Student: The target is a restriction endonuclease from Actinomycetes.

Target sequence: MDSMDVVADLDSRPVLVKLTPTEFEHLIRQLFEAIGMEAWNTQASKDEGVDAVAVSKDPVFNGECIIQAQRYSKLVGVESVQALAGVVEHKRAAKGILITTSWFGRASHDFARQHGRLQLIEGPELKYLIKEHLGKDVIPGPVPPKRPSR

Starting binder: QDYIRIRPSDLLEVIARARASGSHSPKALRALRFLRRLFFGDDDRVDMSPEQRRALEREFEEAIRELAQ

Computed backbone of the complex, before any changes:
């Protein structure tokens, strides 16, 4: 089904925070597919049972990587990062990746660093990745207040 | 809340496809650099044995070197 080709619409709808959560999630799937990684939604059954035979090759890695796409217009609270950590532990995932249109605070970065299996991707990096791999100029959303920290 | 899954085991196939695409594929090179940083960045780790980690890192480095030439 190609009813949700978010990438094709980005020229006329470049502001990512105006996408629905489902549209944003689909965009992130398309991004990873353009990068070369097969990606699927959790709600889709793992229904390539035939693939299970073909992929029973050497288990070089433990588990899957879980990507959470969070369209947001404010600071993402550390509780979102902690929730992803919980999913990573519960599912025995190899890694958790939280991608947002906005940004994380110091507590979130510190938590992810201490946990060791979490990666955080903020709006500016997401914009870069979409340009590099999908060829689109997007506007993730509002930017964080400028800080005098240098 | 929904999330997206990818398999780290697919990384070896991604690397192999990038190498097969030829030495003049800047898009493949950038993809490999992003994926390498995603899985082996300074602050991040992937749950794998040290031997598996080194082997994958070597595959990334070799592929990136080839594509960057």
């Amino acid at each position: 089904m190609d009813s949700m080709d978010v990438v094709a619409d980005l020229d006329s709808r470049p502001v990512l925070v105006k996408l629905t959560p489902t549209e944003f999630e689909h965009l992130i799937r398309q991004l990873f597919e353009a990068i070369g990684m097969e990606a699927w939604n959790t709600q889709a059954s793992k229904d390539e049972g035939v693939d299970a035979v073909a992929v029973s090759k050497d288990p070089v890695f433990n588990g899957e990587c879980i990507i959470q796409a969070q369209r947001y217009s404010k600071l993402v609270g550390v509780e979102s990062v902690q929730a992803l950590a919980g999913v990573v532990e519960h599912k025995r995932a190899a890694k958790g990746i939280l991608i947002t249109t906005s940004w994380f605070g110091r507590a979130s970065h510190d938590f992810a660093r201490q946990h060791g299996r979490l990666q955080l991707i903020e709006g500016p990096e997401l914009k870069y990745l979409i340009k590099e791999h999908l060829g689109k100029d997007v506007i993730p959303g509002p930017v964080p207040p400028k800080r005098p920290s240098r | 809340q929904d999330y997206i899954r990818i398999r780290p085991s697919d990384l070896l196939e991604v690397i192999a496809r990038a190498r097969a695409s030829g030495s003049h594929s800047p898009k493949a090179l950038r993809a490999l650099r992003f994926l390498r940083r995603l899985f082996f960045g300074d602050d991040d780790r992937v749950d794998m044995s040290p031997e598996q980690r080194r082997a994958l890192e070597r595959e990334f480095e070799e592929a990136i070197r080839e594509l960057a030439q």

Tutor: Every structure and every effect on binding here comes from computation, not experiment.

Student: Should the binder mutation Leu11→Lys be considered a downgrade?

Tutor: Yes, a predicted downgrade. Leu11, in the first helix, makes no steady target contact, yet the mutant has no reliable docked position. The contacts don't explain this, though a charge may disturb the helix's own packing. The starting design remains the parent, the best so far.

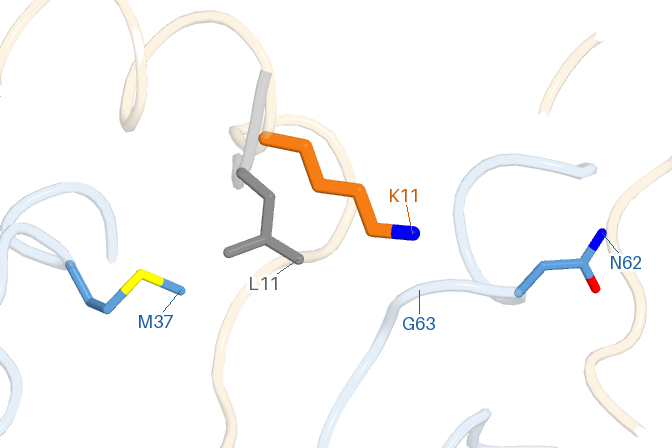
Leu11→Lys near target Met37, Asn62 and Gly63, with the old side chain gray, the new one orange and target residues blue. Throughout, dashed lines are the polar contacts of just the one model drawn; a bond that most other predictions lack is treated as absent in the text.

Student: Suppose Ala31→Trp is introduced. What happens to binding?

Tutor: It probably weakens. Ala31, in the second helix, rests against target Ile35. With tryptophan the model finds no convincing arrangement, perhaps because the rigid rings cannot fit there. Alanine stays.

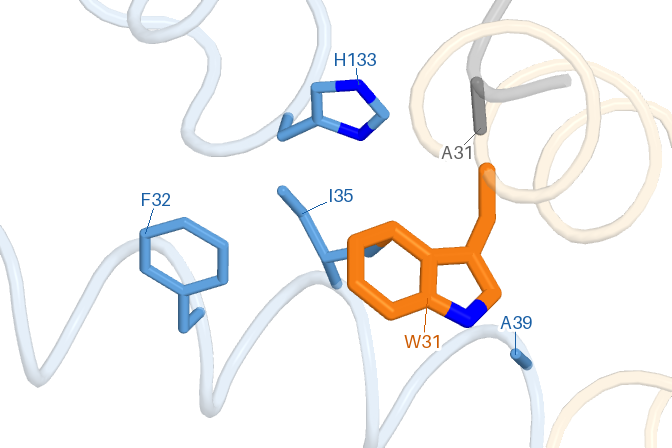
Ala31→Trp with target Phe32, Ile35 and His133.

Student: Is Ala31→Lys predicted to strengthen or weaken binding?

Tutor: Predicted to strengthen it. Lysine still touches target Ile35, hydrogen-bonds to its backbone and reaches target His133. A slender, flexible chain with a polar tip seems to fit where tryptophan does not. The binder also shifts: its Arg7 trades a salt bridge with target Glu64 for one with Glu38, and its Asp10 gains contacts, so the benefit may not all be local. This mutant becomes the parent.

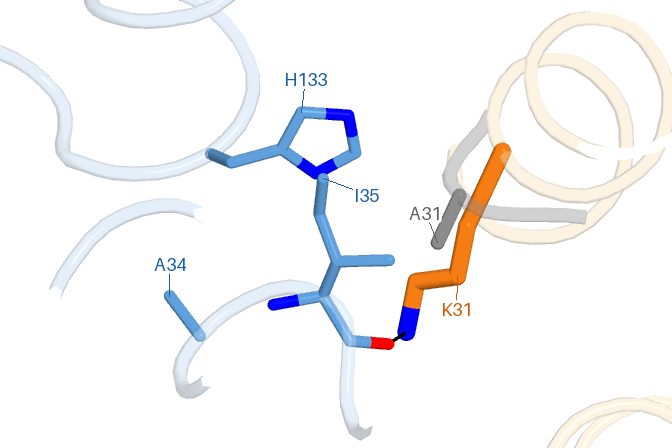
Ala31→Lys with target Ala34, Ile35 and His133.

Student: Is Arg30→Lys together with Leu56→Gln a downgrade?

Tutor: Yes, a large predicted one, with no dependable binding mode. In the parent, Arg30 in the second helix forms a salt bridge with target Glu132, and Leu56 in the third lies against target Phe61. Shorter reach at one site or added polarity at the other could be responsible. Neither is kept.

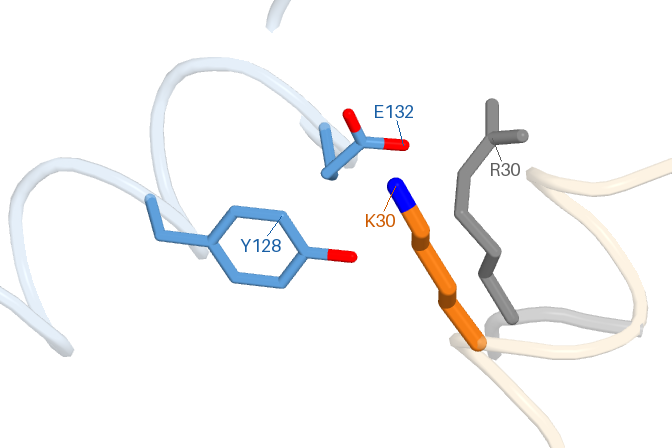
Arg30→Lys with target Tyr128 and Glu132.

Student: What would Tyr3→Thr do to binding?

Tutor: It would probably weaken it. Tyr3, just before the binder's strand, covers target Ile66, Gln68 and Val87. Threonine keeps the backbone hydrogen bond to target Thr42 and adds another bond to that residue, but no longer reaches Val87. The extra bond apparently cannot replace the ring's broad surface, so tyrosine stays.

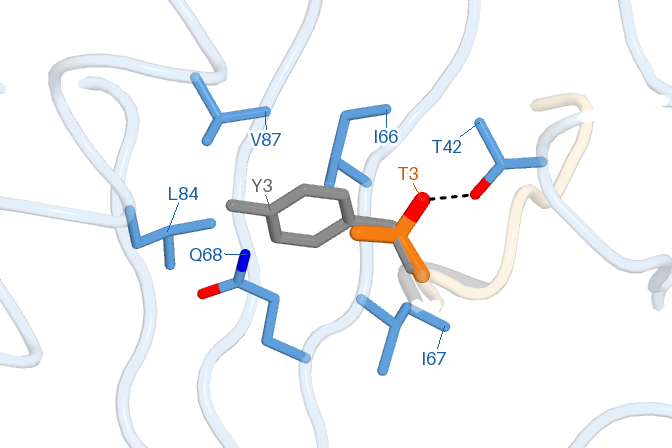
Tyr3→Thr with target Thr42, Ile66, Gln68 and Val87.

Student: Does Ile6→Met strengthen or weaken predicted binding?

Tutor: It weakens it sharply in the prediction. Ile6, on the strand, pairs its backbone with target Cys65 and nestles among Phe32, Met37, Ala39, Cys65 and Ile67. Methionine is also hydrophobic, yet leaves the docking uncertain. Isoleucine's branched shape probably both favors a strand and fits this pocket, and it is retained.

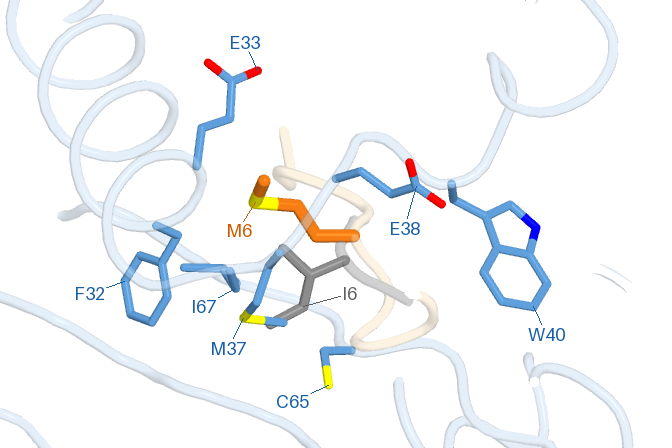
Ile6→Met with target Phe32, Met37, Cys65 and Ile67.

Student: Would Leu35→Phe count as a downgrade?

Tutor: Yes, a severe one by prediction. Leu35, in the second helix, sits against target Ile35, and the mutant cannot be placed with confidence. As with tryptophan one turn away, an aromatic ring may be too bulky for this spot. The parent stands.

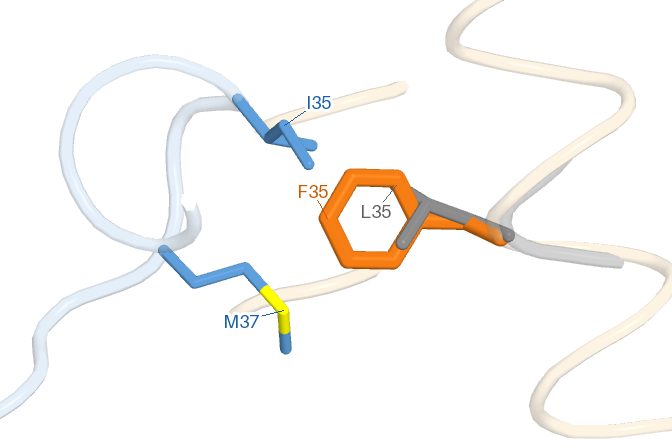
Leu35→Phe with target Ile35 and Met37.

Student: Suppose we introduce Glu13→Arg. How does binding respond?

Tutor: It likely improves. Glu13, in the first helix, has no lasting target contact, whereas arginine hydrogen-bonds to the backbone of target Gly36. Reversing the charge may also suit the neighborhood of target Glu38. Although binder Leu12 and Asp47 each lose a contact, this is the new parent.

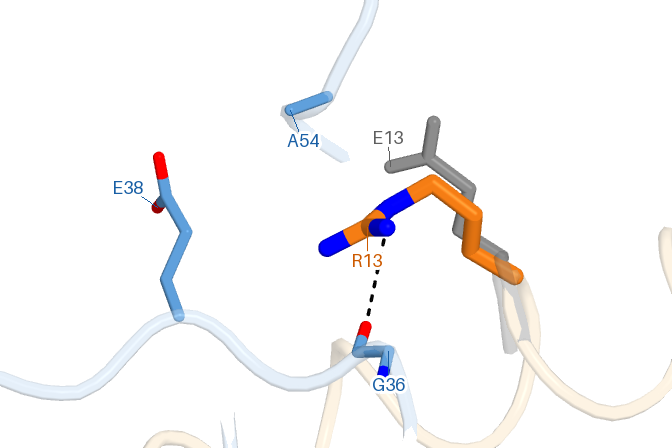
Glu13→Arg with target Gly36 and Glu38.

Student: Is the binder's Asp47→Asn expected to strengthen or weaken binding?

Tutor: Neither; predicted binding stays about the same. Both versions of this loop residue touch target Ala94 and pair backbones with it, which needs no charge. Asparagine adds contacts with target Arg92 and Arg117, while others come and go elsewhere, to no net benefit. Aspartate stays.

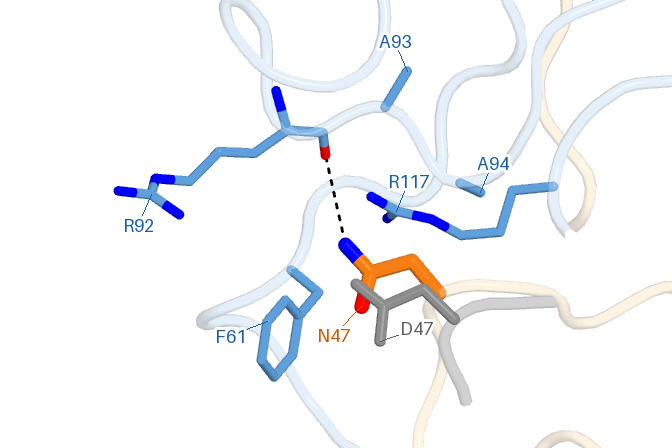
Asp47→Asn with target Arg92, Ala94 and Arg117.

Student: Is the combination of Asp2→Ser and Asp44→Ser a downgrade?

Tutor: No, a predicted upgrade. Near the binder's N-terminus, Asp2 lies close to the like-charged target Glu25, and serine turns that likely repulsion into a hydrogen bond. In the loop after the second helix, Ser44 replaces a salt bridge to target Lys95 with a hydrogen bond. This mutant alone cannot divide the credit, and both serines go forward.

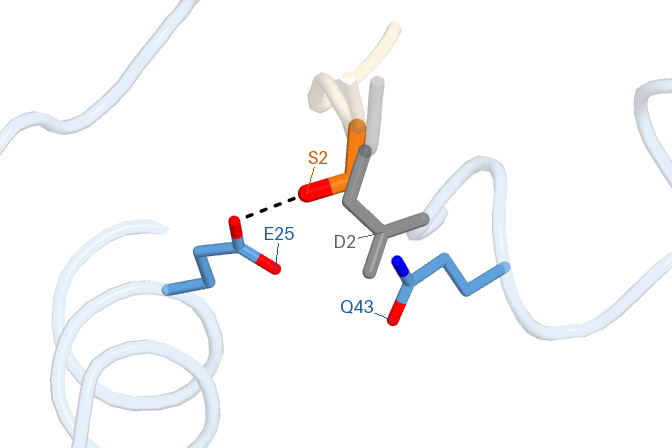
Asp2→Ser with target Glu25 and Gln43.

Student: What happens to binding with Gln52→Asn?

Tutor: It probably weakens a great deal. Gln52, in the third helix, hydrogen-bonds to the backbone of target Val60. Asparagine keeps that bond and even adds packing against Val60 and Phe61, so the contacts offer no explanation. Its poorer fit to a helix is one possibility. Glutamine stays.

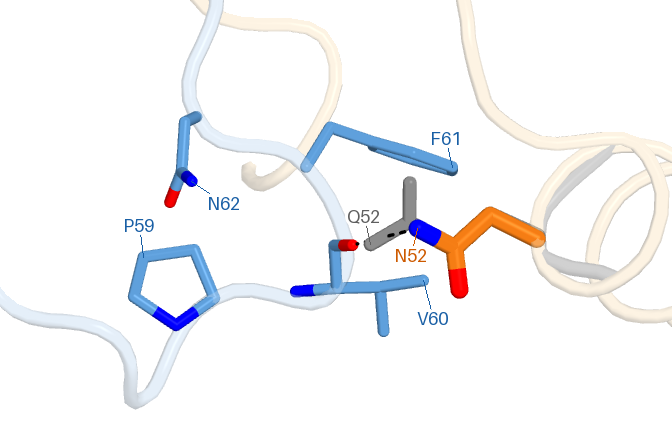
Gln52→Asn with target Val60 and Phe61.

Student: Are Ile4→Val and Met48→Ala together predicted to strengthen or weaken binding?

Tutor: Predicted to weaken it. On the strand, valine keeps isoleucine's target partners, Glu25, Ile28, Arg29 and Ile67, though it may fill the space less fully. In the loop, Met48 only grazes target Phe61 and Asn62, while alanine settles against Phe61. Neighboring contacts rearrange too, so neither mutation can be singled out. Both are dropped.

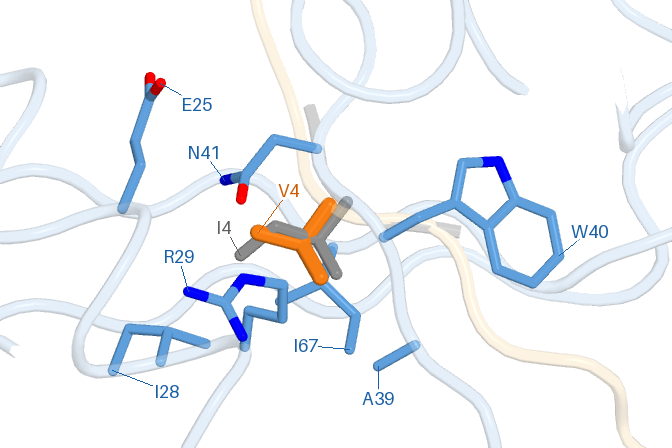
Ile4→Val with target Glu25, Ile28, Arg29 and Ile67.

Student: Should Gln52→Gly with Leu56→Asn be considered a downgrade?

Tutor: Yes, a major predicted downgrade. Position 52 loses its hydrogen bond to target Val60, and position 56 no longer meets target Phe61. Both new residues also tend to destabilize helices. Either mutation could do the damage, and the parent is unchanged.

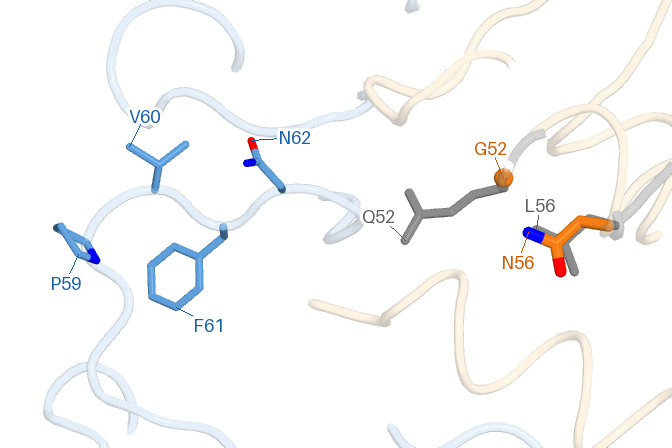
Gln52→Gly and Leu56→Asn with target Val60 and Phe61.

Student: Suppose Ser44→Asp restores the original residue there. What happens?

Tutor: Binding probably weakens. The salt bridge to target Lys95 returns, and binder Asp47 gains one with target Arg117, so the contacts don't account for the decline. Perhaps serine suits the loop better or costs less to strip of water. Since Ser2 is present in both designs, this shows that Ser44 helps in its own right, and it stays.

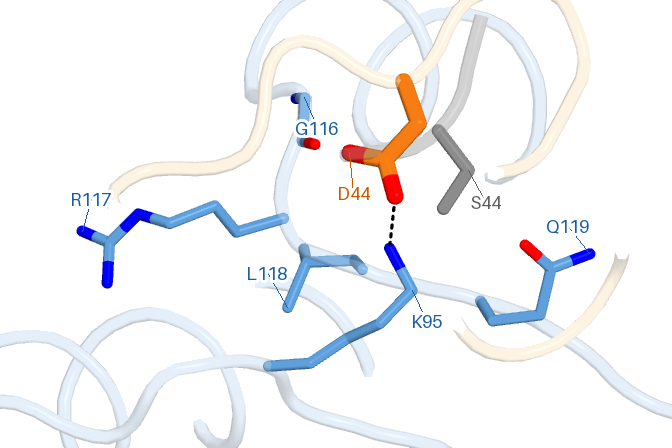
Ser44→Asp with target Lys95 and Arg117.

Student: Does the model have Arg7→Pro strengthening or weakening binding?

Tutor: Weakening it greatly, as modelled. Arg7, just past the strand, forms a salt bridge with target Glu38 and lies along Trp40, Val55 and Glu64. Proline merely brushes target Glu38 and Phe61, and binder Ile6 loses part of its packing. Lost charge, lost reach and a constrained backbone may all contribute. Arginine is kept.

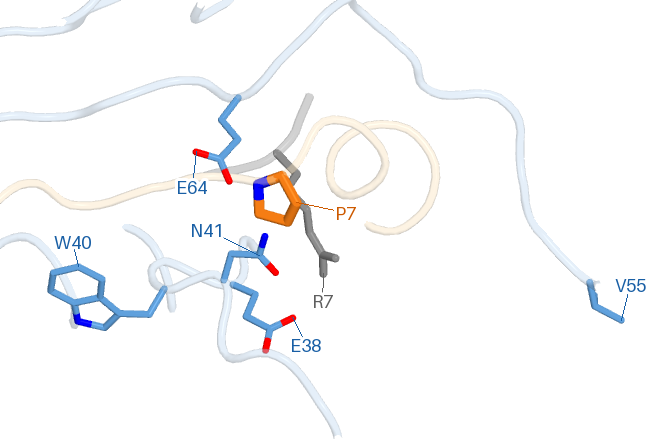
Arg7→Pro with target Glu38, Trp40, Val55 and Glu64.

Student: Is Arg7→Gly a downgrade?

Tutor: Yes, a steep one in the prediction. Glycine hardly touches target Gly63 and Glu64, and the strand loosens, with binder Ile4 losing packing and Arg5 its backbone bond to target Trp40. Since flexible glycine and rigid proline both fare badly, the missing arginine side chain is the likeliest common cause. The parent stands.

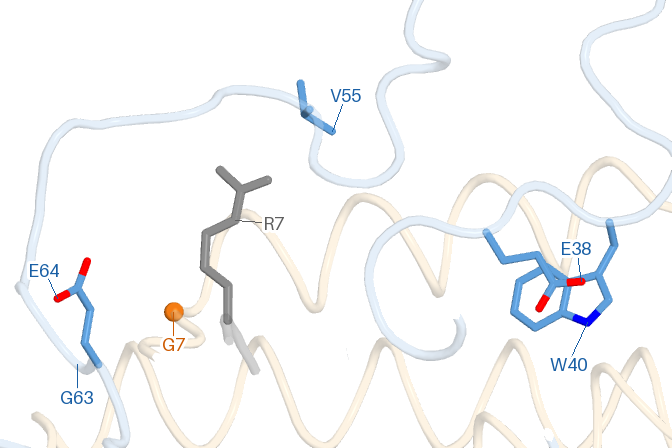
Arg7→Gly with target Glu38, Trp40, Gly63 and Glu64.

Student: And if Arg5→Val is introduced, what happens to binding?

Tutor: It likely improves. On the strand, valine gives up arginine's salt bridge to target Glu64 but still touches that residue, keeps the backbone bond to target Trp40 and now packs against it. A branched, strand-favoring side chain seems worth more here than the charge. Elsewhere, binder Phe34 and Leu35 gain packing on target Phe32 and Met37 respectively, while binder Asp10 and Arg13 lose their hydrogen bonds to the target's backbone. The mutation is kept.

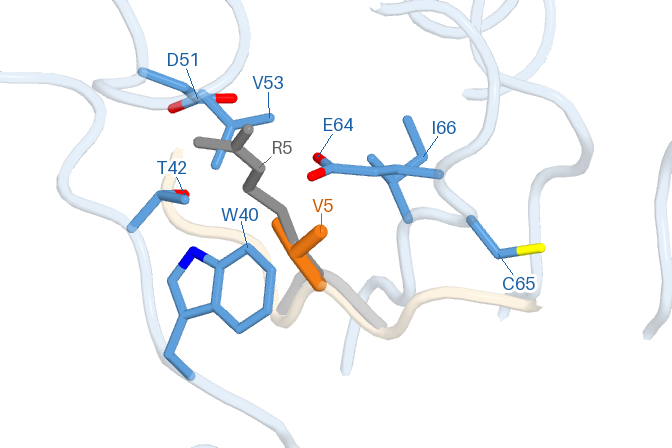
Arg5→Val with target Trp40 and Glu64.

Student: Which design is best overall?

Tutor: That last mutant, which carries Asp2→Ser, Arg5→Val, Glu13→Arg, Ala31→Lys and Asp44→Ser. Its interface is modelled with confidence, and it is predicted to bind far better than the starting design.

Final binder: QSYIVIRPSDLLRVIARARASGSHSPKALRKLRFLRRLFFGDDSRVDMSPEQRRALEREFEEAIRELAQ

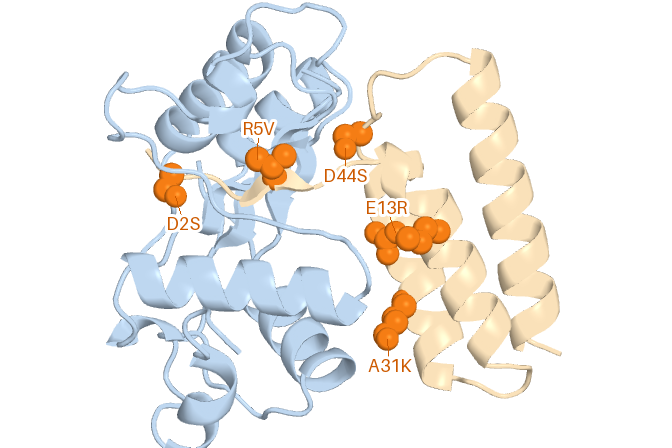
The final complex, with the target pale blue, the binder pale orange and side chains that differ from the start shown as orange spheres.

Student: So what does this target want from a binder?

Tutor: The predictions favor a short strand that pairs its backbone with target Trp40, Cys65 and Ile67, using the branched hydrophobic residues Ile4, Val5 and Ile6. It is flanked by a broad ring at binder position 3, reaching target Val87, and a long positive side chain at 7, meeting target Glu38.

The binder's second helix supplies another hydrophobic surface, with Phe34, Leu35 and Leu38 covering a patch that includes target Phe32, Ile35 and Ile97. Around it, flexible Lys31 reaches the target's backbone, and binder Arg30 and Arg37 pair with target Glu132 and Glu125.

At the edges, the predictions favor replacing certain acids: arginine at 13, serine at 44 and, less certainly, serine at 2. They also favor keeping Leu11, Gln52 and probably Leu56, although the last two make no steady contact in the final model.

They disfavor aromatic bulk at 31 and 35, methionine at 6, a charge like lysine's at 11, and shortening the side chains at 3, 7 or 52. A salt bridge is no guarantee of better predicted binding, as positions 5 and 44 both do better without one.